# Designing a minibinder for a Fido domain

An arginine stands beside a largely hydrophobic helical surface on the target, a Fido domain-containing protein from Oscillatoriales. All structures and binding effects described here come from computation, not experiment.

Target: MAIFTTFLLTFNTFVDRLIALHHQHKQRNILPEIEAAWLHHRFTQIHPFQDGNGRLARCLASLIFIQAGWFPLAVTRDDRAVYIHASEQADRGDLSWLVKLFAKKALPTLLLYRL

Starting binder: DREDVRFRKYLLLFLFLVAIIERRRQRRGGGGDDEDEEDEEEEALYRAQMRMARAYRSPDGDEEDLFDAFADDDEDDEELKEELKEMLD

Each variant is compared with the working design, the best so far. Mutated residues are always the binder's, and the partners they touch are the target's.

## The hydrophobic face and its borders

Problem. Arg23 has no steady partner, and Glu79 touches target Met1. What does R23F/E79D do?

Solution. The modelled interface deteriorates. Phe23 reaches Phe4, but Asp79 loses Met1, and binder Ile21 and Tyr56 each lose a contact. These losses may outweigh the gain.

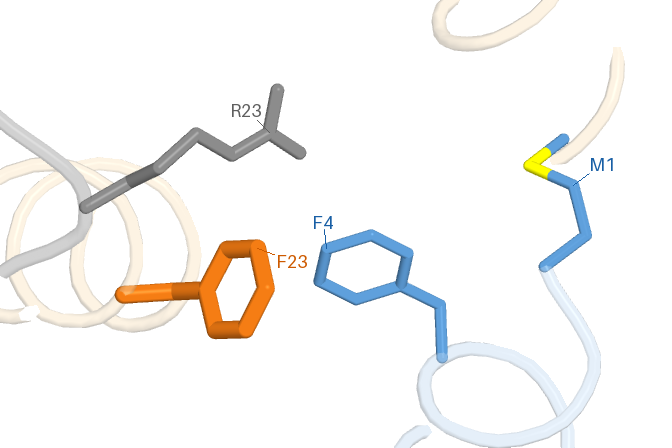
R23F near target Met1 and Phe4, with the old side chain gray, the new orange and target residues blue. Only one of the repeated predictions is pictured each time, with dashes for its possible hydrogen bonds; the text follows the consensus of the predictions, so the two can differ.

Problem. Leu80 and Glu83, in binder helix 4, both lie against target Phe4. How does L80H/E83I fare?

Solution. Predicted affinity holds about level. His80 keeps Phe4 while Ile83 shifts to Leu8, suggesting a tolerant edge.

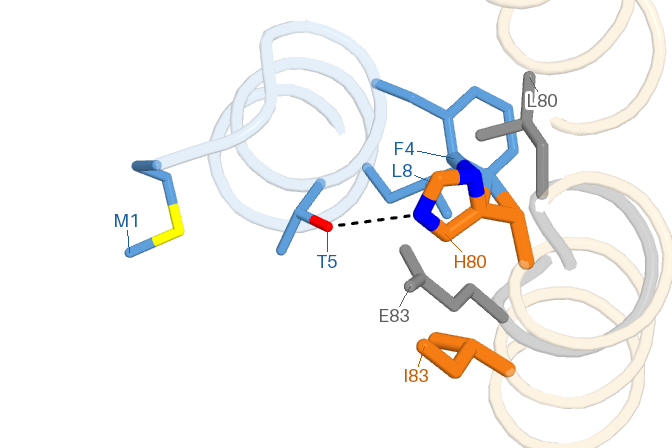
L80H/E83I beside target Phe4 and Leu8.

Problem. In helix 1, Leu15 touches target Phe4 and Phe11, while Ala19 has no steady partner. In helix 2, Ala53 touches Ile66. What follows from L15I/A19Q/A53R?

Solution. Predicted affinity rises, and this becomes the working design. Ile15 meets Phe11, Phe49 and Leu56, and Gln19 meets Phe49. Arg53 adds Trp70 and Phe71, hydrogen-bonding to the backbone of Gly69 and Trp70. Better hydrophobic fit and longer reach may both contribute.

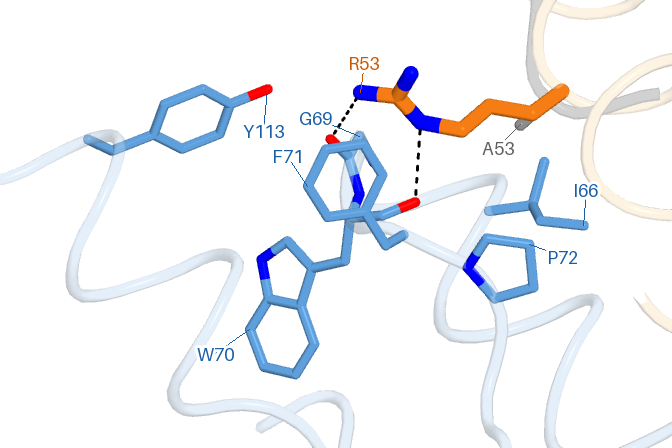
A53R near target Ile66, Gly69, Trp70 and Phe71.

## Partners of binder helix 1

Problem. Asp4 touches target Ile19, and Arg8 touches Val15 and Ile19 while hydrogen-bonding to Asn12. Glu22 lies against Asp51 and Gly52 and salt-bridges Arg55. What is the effect of D4H/R8Q/E22R?

Solution. The predicted effect is negative. His4 gains a hydrogen bond to His23, but Gln8 retains only Ile19 and Arg22 loses the salt bridge. Placing a positive charge near Arg55 is one plausible cost.

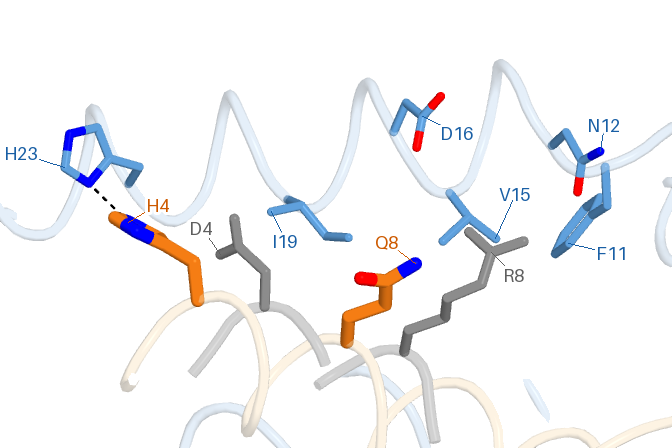
R8Q and D4H near target Asn12, Val15, Ile19 and His23.

Problem. Glu3 salt-bridges target Lys26, and Gln19 touches Phe49. Phe7 spans Ile19, His22, Leu63, Ile64 and Gln67. How does E3S/F7L/Q19V compare?

Solution. It is inferior by the score. Ser3 loses the bridge, Leu7 misses Ile64 and Gln67, and Val19 has no steady partner. Together, the smaller side chains probably cover too little surface.

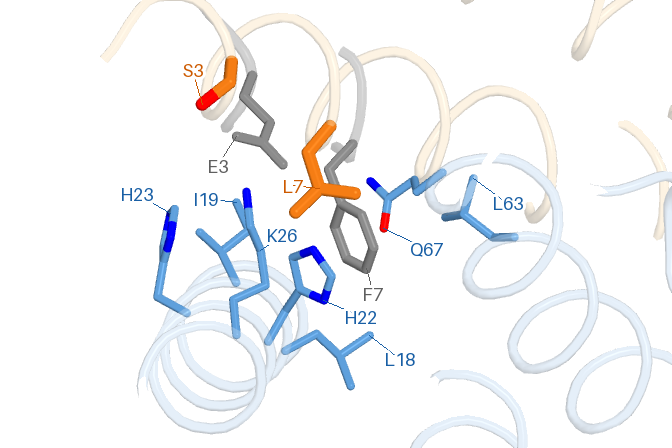
F7L and E3S near target Ile19, His22, Lys26 and Leu63.

Problem. Glu3 and Phe7 have those same partners, and Glu35 holds target Arg77 through a salt bridge and a backbone hydrogen bond. What about E3D/F7M/E35K?

Solution. The score is essentially unchanged. Asp3 and Lys35 only graze the target, and Met7 keeps Ile19, His22 and Gln67. The two lost salt bridges appear dispensable, perhaps because water competes for them.

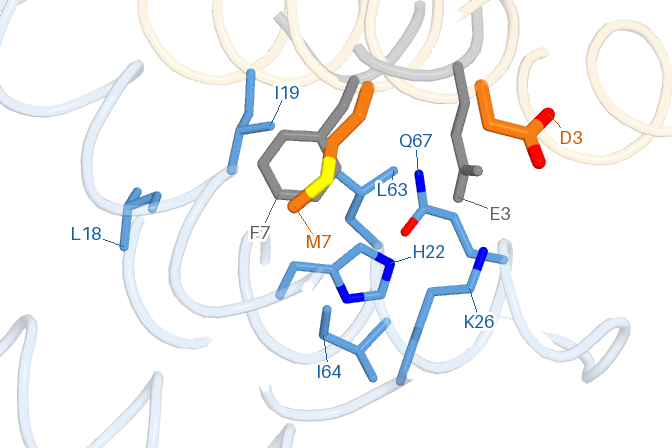
F7M and E3D near target Ile19, His22, Lys26 and Gln67.

## Around target Cys59, Ser62 and Arg55

Problem. Phe14 rests on target Cys59 and Leu63, while Glu42 salt-bridges Arg55 and Arg58. What does F14L/E42D bring?

Solution. The modelled interface improves, and both mutations are kept. Leu14 has the same partners, Asp42 bridges only Arg55, and binder Gln49 gains Ile66 while some other contacts disappear. The contacts do not clearly explain the improvement.

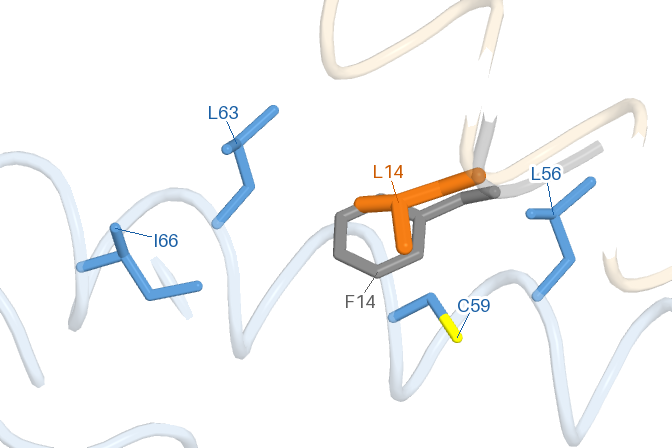
F14L beside target Cys59 and Leu63.

Problem. Tyr10 touches target Leu63. Gln49 hydrogen-bonds to Ser62 and lies against Ile66 and Pro72. Does Y10N/Q49E matter?

Solution. Predicted affinity hardly moves, and the working design stays. Both replacements preserve these contacts. Glutamate shares glutamine's shape and can also accept serine's hydrogen bond, which probably explains its fit.

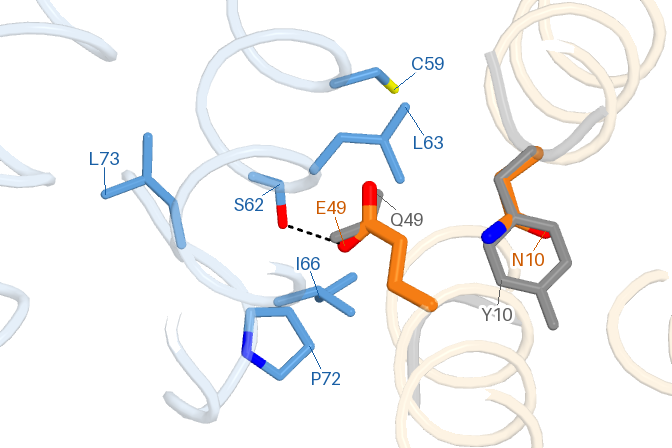
Q49E and Y10N near target Ser62, Leu63, Ile66 and Pro72.

Problem. Val18 sits against target Arg55 and Leu56, Gln19 against Phe49, and Glu79 against Met1. What happens with V18G/Q19E/E79R?

Solution. Predicted affinity falls sharply. All three new residues merely brush the target. Glycine probably leaves a gap and weakens helix 1, though the other mutations may share the cost.

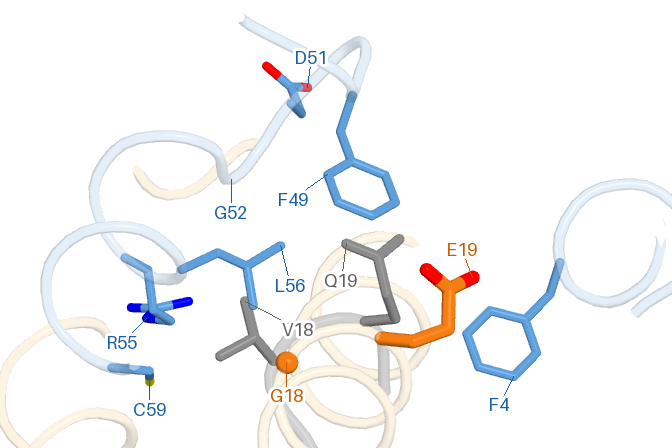
Q19E and V18G near target Phe49, Arg55 and Leu56.

Problem. Glu3 now hydrogen-bonds to target Gln67, Glu41 salt-bridges Arg55, and Gln49 meets Ser62, Ile66 and Pro72. How does E3S/E41L/Q49Y fare?

Solution. The predicted effect is strongly negative, and the binder cannot be reliably placed on the target. Leucine cannot form the salt bridge, and tyrosine may crowd Ser62, but without a trustworthy structure the cause remains conjecture.

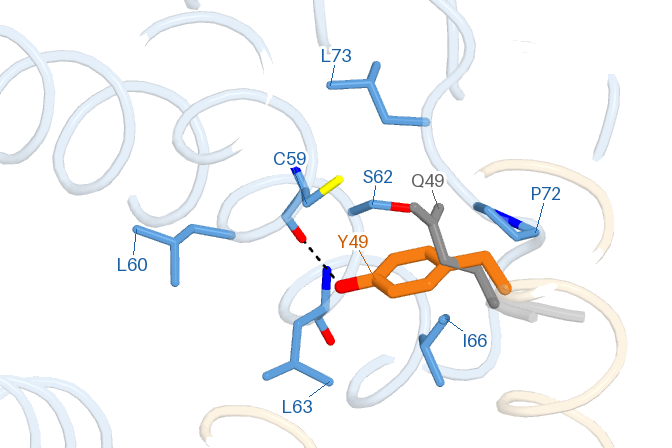
Q49Y with target Ser62, Ile66 and Pro72.

## The Gln67 rim and the Phe11 patch

Problem. Asp4 touches target Ile19, Tyr56 touches Ile66 and Gln67, and Asp65 has no steady partner. What does D4E/Y56R/D65G do?

Solution. It is superior by the score and becomes the working design. Glu4 keeps Ile19, and Gly65 stays out of contact. Arg56 retains tyrosine's partners and adds a hydrogen bond to the Gln67 backbone, a plausible but unisolated source of the gain.

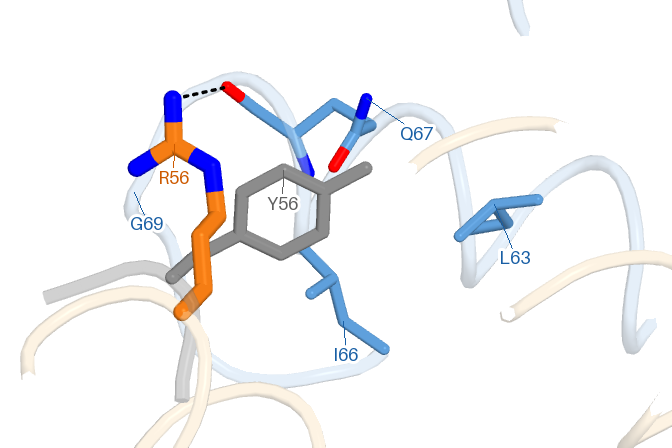
Y56R beside target Ile66 and Gln67.

Problem. Ile15 nestles among target Phe11, Phe49 and Leu56, while Gln49 meets Ser62, Ile66 and Pro72. What follows from I15A/Q49E?

Solution. Predicted affinity falls. Glu49 preserves its contacts, whereas Ala15 trades Phe49 for Phe7. Since Q49E appeared harmless earlier, the lost bulk at position 15 is the likelier cause.

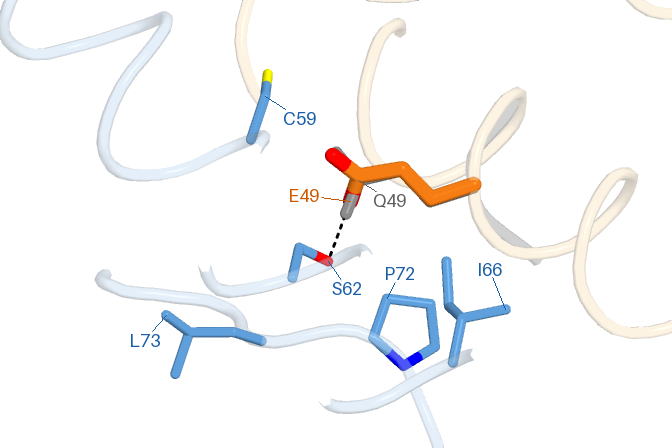
Q49E near target Ser62, Ile66 and Pro72.

Problem. Ile15 has those same partners, Gln19 touches target Phe49, and Glu83 touches Phe4. How does I15T/Q19M/E83M compare?

Solution. The modelled interface deteriorates. Met19 turns to Phe4 and Phe7, and Met83 adds Leu8, but neither Thr15 nor Met19 reaches Phe49. Threonine is probably too small and polar for this patch.

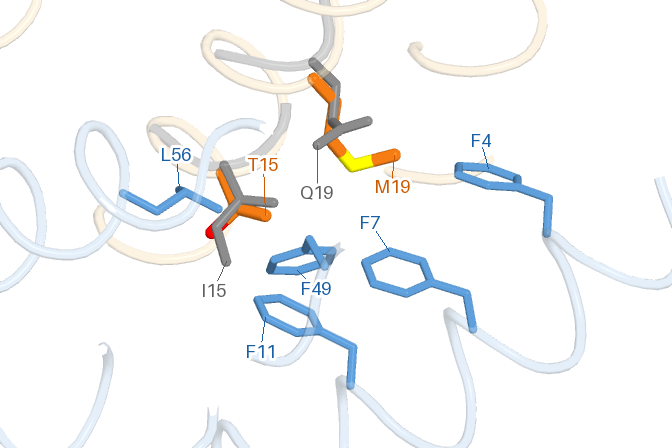
I15T and Q19M near target Phe4, Phe7, Phe11, Phe49 and Leu56.

## The target's loops and neighboring helices

Problem. Tyr10 touches target Leu63, Gln26 hydrogen-bonds to Asp51, and Gln49 meets Ser62, Ile66 and Pro72. What is the effect of Y10N/Q26A/Q49E?

Solution. The predicted effect is neutral. Asn10 and Glu49 keep their partners, while Ala26 loses its hydrogen bond, which therefore seems to contribute little.

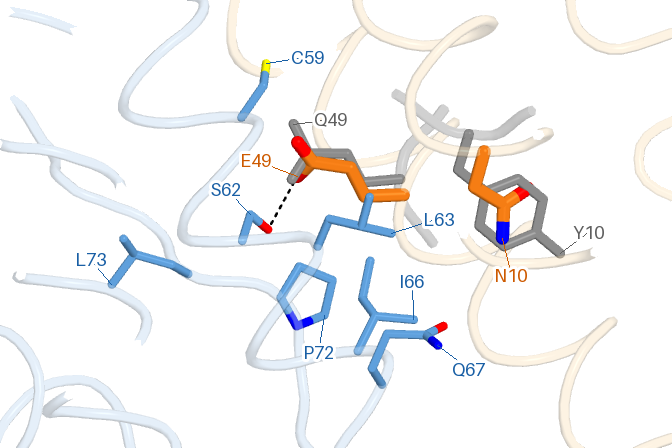
Q49E and Y10N near target Ser62, Leu63 and Ile66.

Problem. Glu22 salt-bridges target Arg55. Arg53 touches Phe71 and hydrogen-bonds to Tyr113 and the Trp70 backbone, while Arg56 bonds to the Gln67 backbone. What about E22R/R53M/R56Q?

Solution. The variant is inferior by the score. Arg22 bridges Asp51 instead, Met53 touches Ile66 and Phe71 without hydrogen bonds, and Gln56 bonds to the Ile66 backbone. The new pairings apparently fail to compensate for the old.

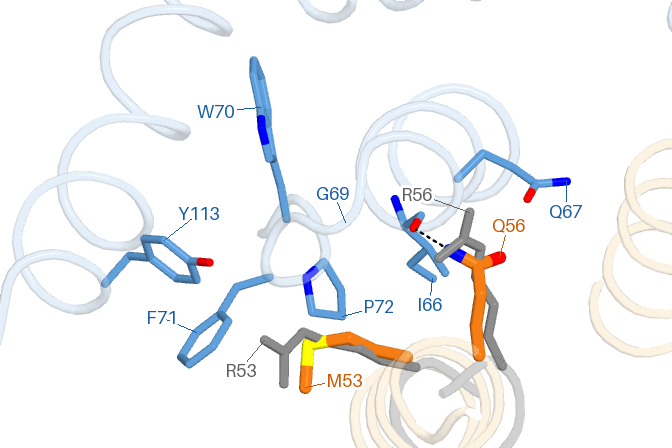
R53M and R56Q near target Ile66, Gln67, Trp70, Phe71 and Tyr113.

Problem. Ile15 contacts target Phe11, Phe49 and Leu56, and Lys85 has no steady partner. What does I15A/K85Q do?

Solution. Predicted affinity falls. Gln85 remains out of contact, Ala15 again trades Phe49 for Phe7, and binder Met87 loses Phe11. The repeated pattern suggests that alanine underfills the patch.

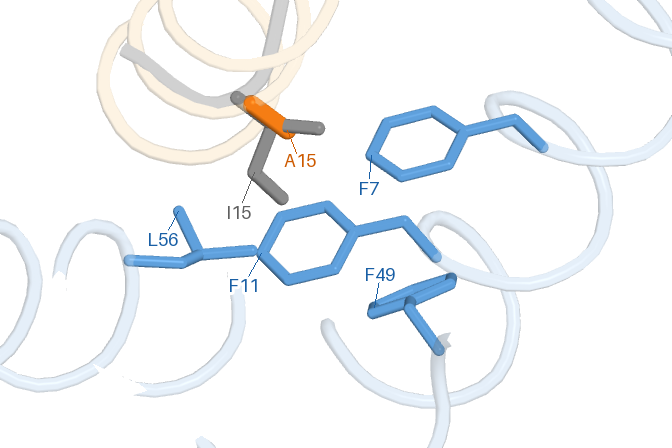
I15A among target Phe7, Phe11, Phe49 and Leu56.

## The whole interface

The best design carries D4E/F14L/L15I/A19Q/E42D/A53R/Y56R/D65G. It is far superior to the start by the score, and its interface is predicted with confidence.

Final binder: DREEVRFRKYLLLLIFLVQIIERRRQRRGGGGDDEDEEDEEDEALYRAQMRMRRARRSPDGDEEGLFDAFADDDEDDEELKEELKEMLD

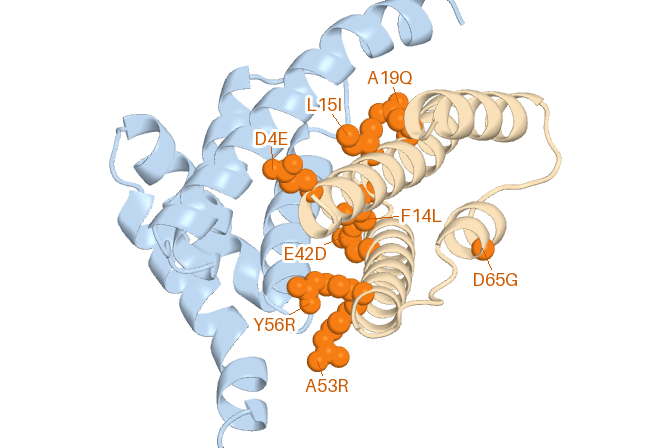
The final complex, with the target pale blue, the binder pale orange and the changed side chains as orange spheres.

Although mutations came in groups, the predictions favor a consistent pattern. Binder helix 1 covers the hydrophobic face with Ile15 and Gln19 against target Phe49, Val18 against Leu56, Leu14 against Cys59, and phenylalanine or methionine at 7 against Ile19. Acids at binder positions 22, 41 and 42 surround target Arg55. Along helix 2, glutamine or glutamate at 49 suits target Ser62, and arginines at 53 and 56 reach the backbone of target Trp70 and Gln67.

Binder positions 10, 26, 35 and 80 appear more forgiving. The predictions argue against small or polar residues at 15, glycine at 18, removing acids near target Arg55 and, less certainly, a bulky ring at 49.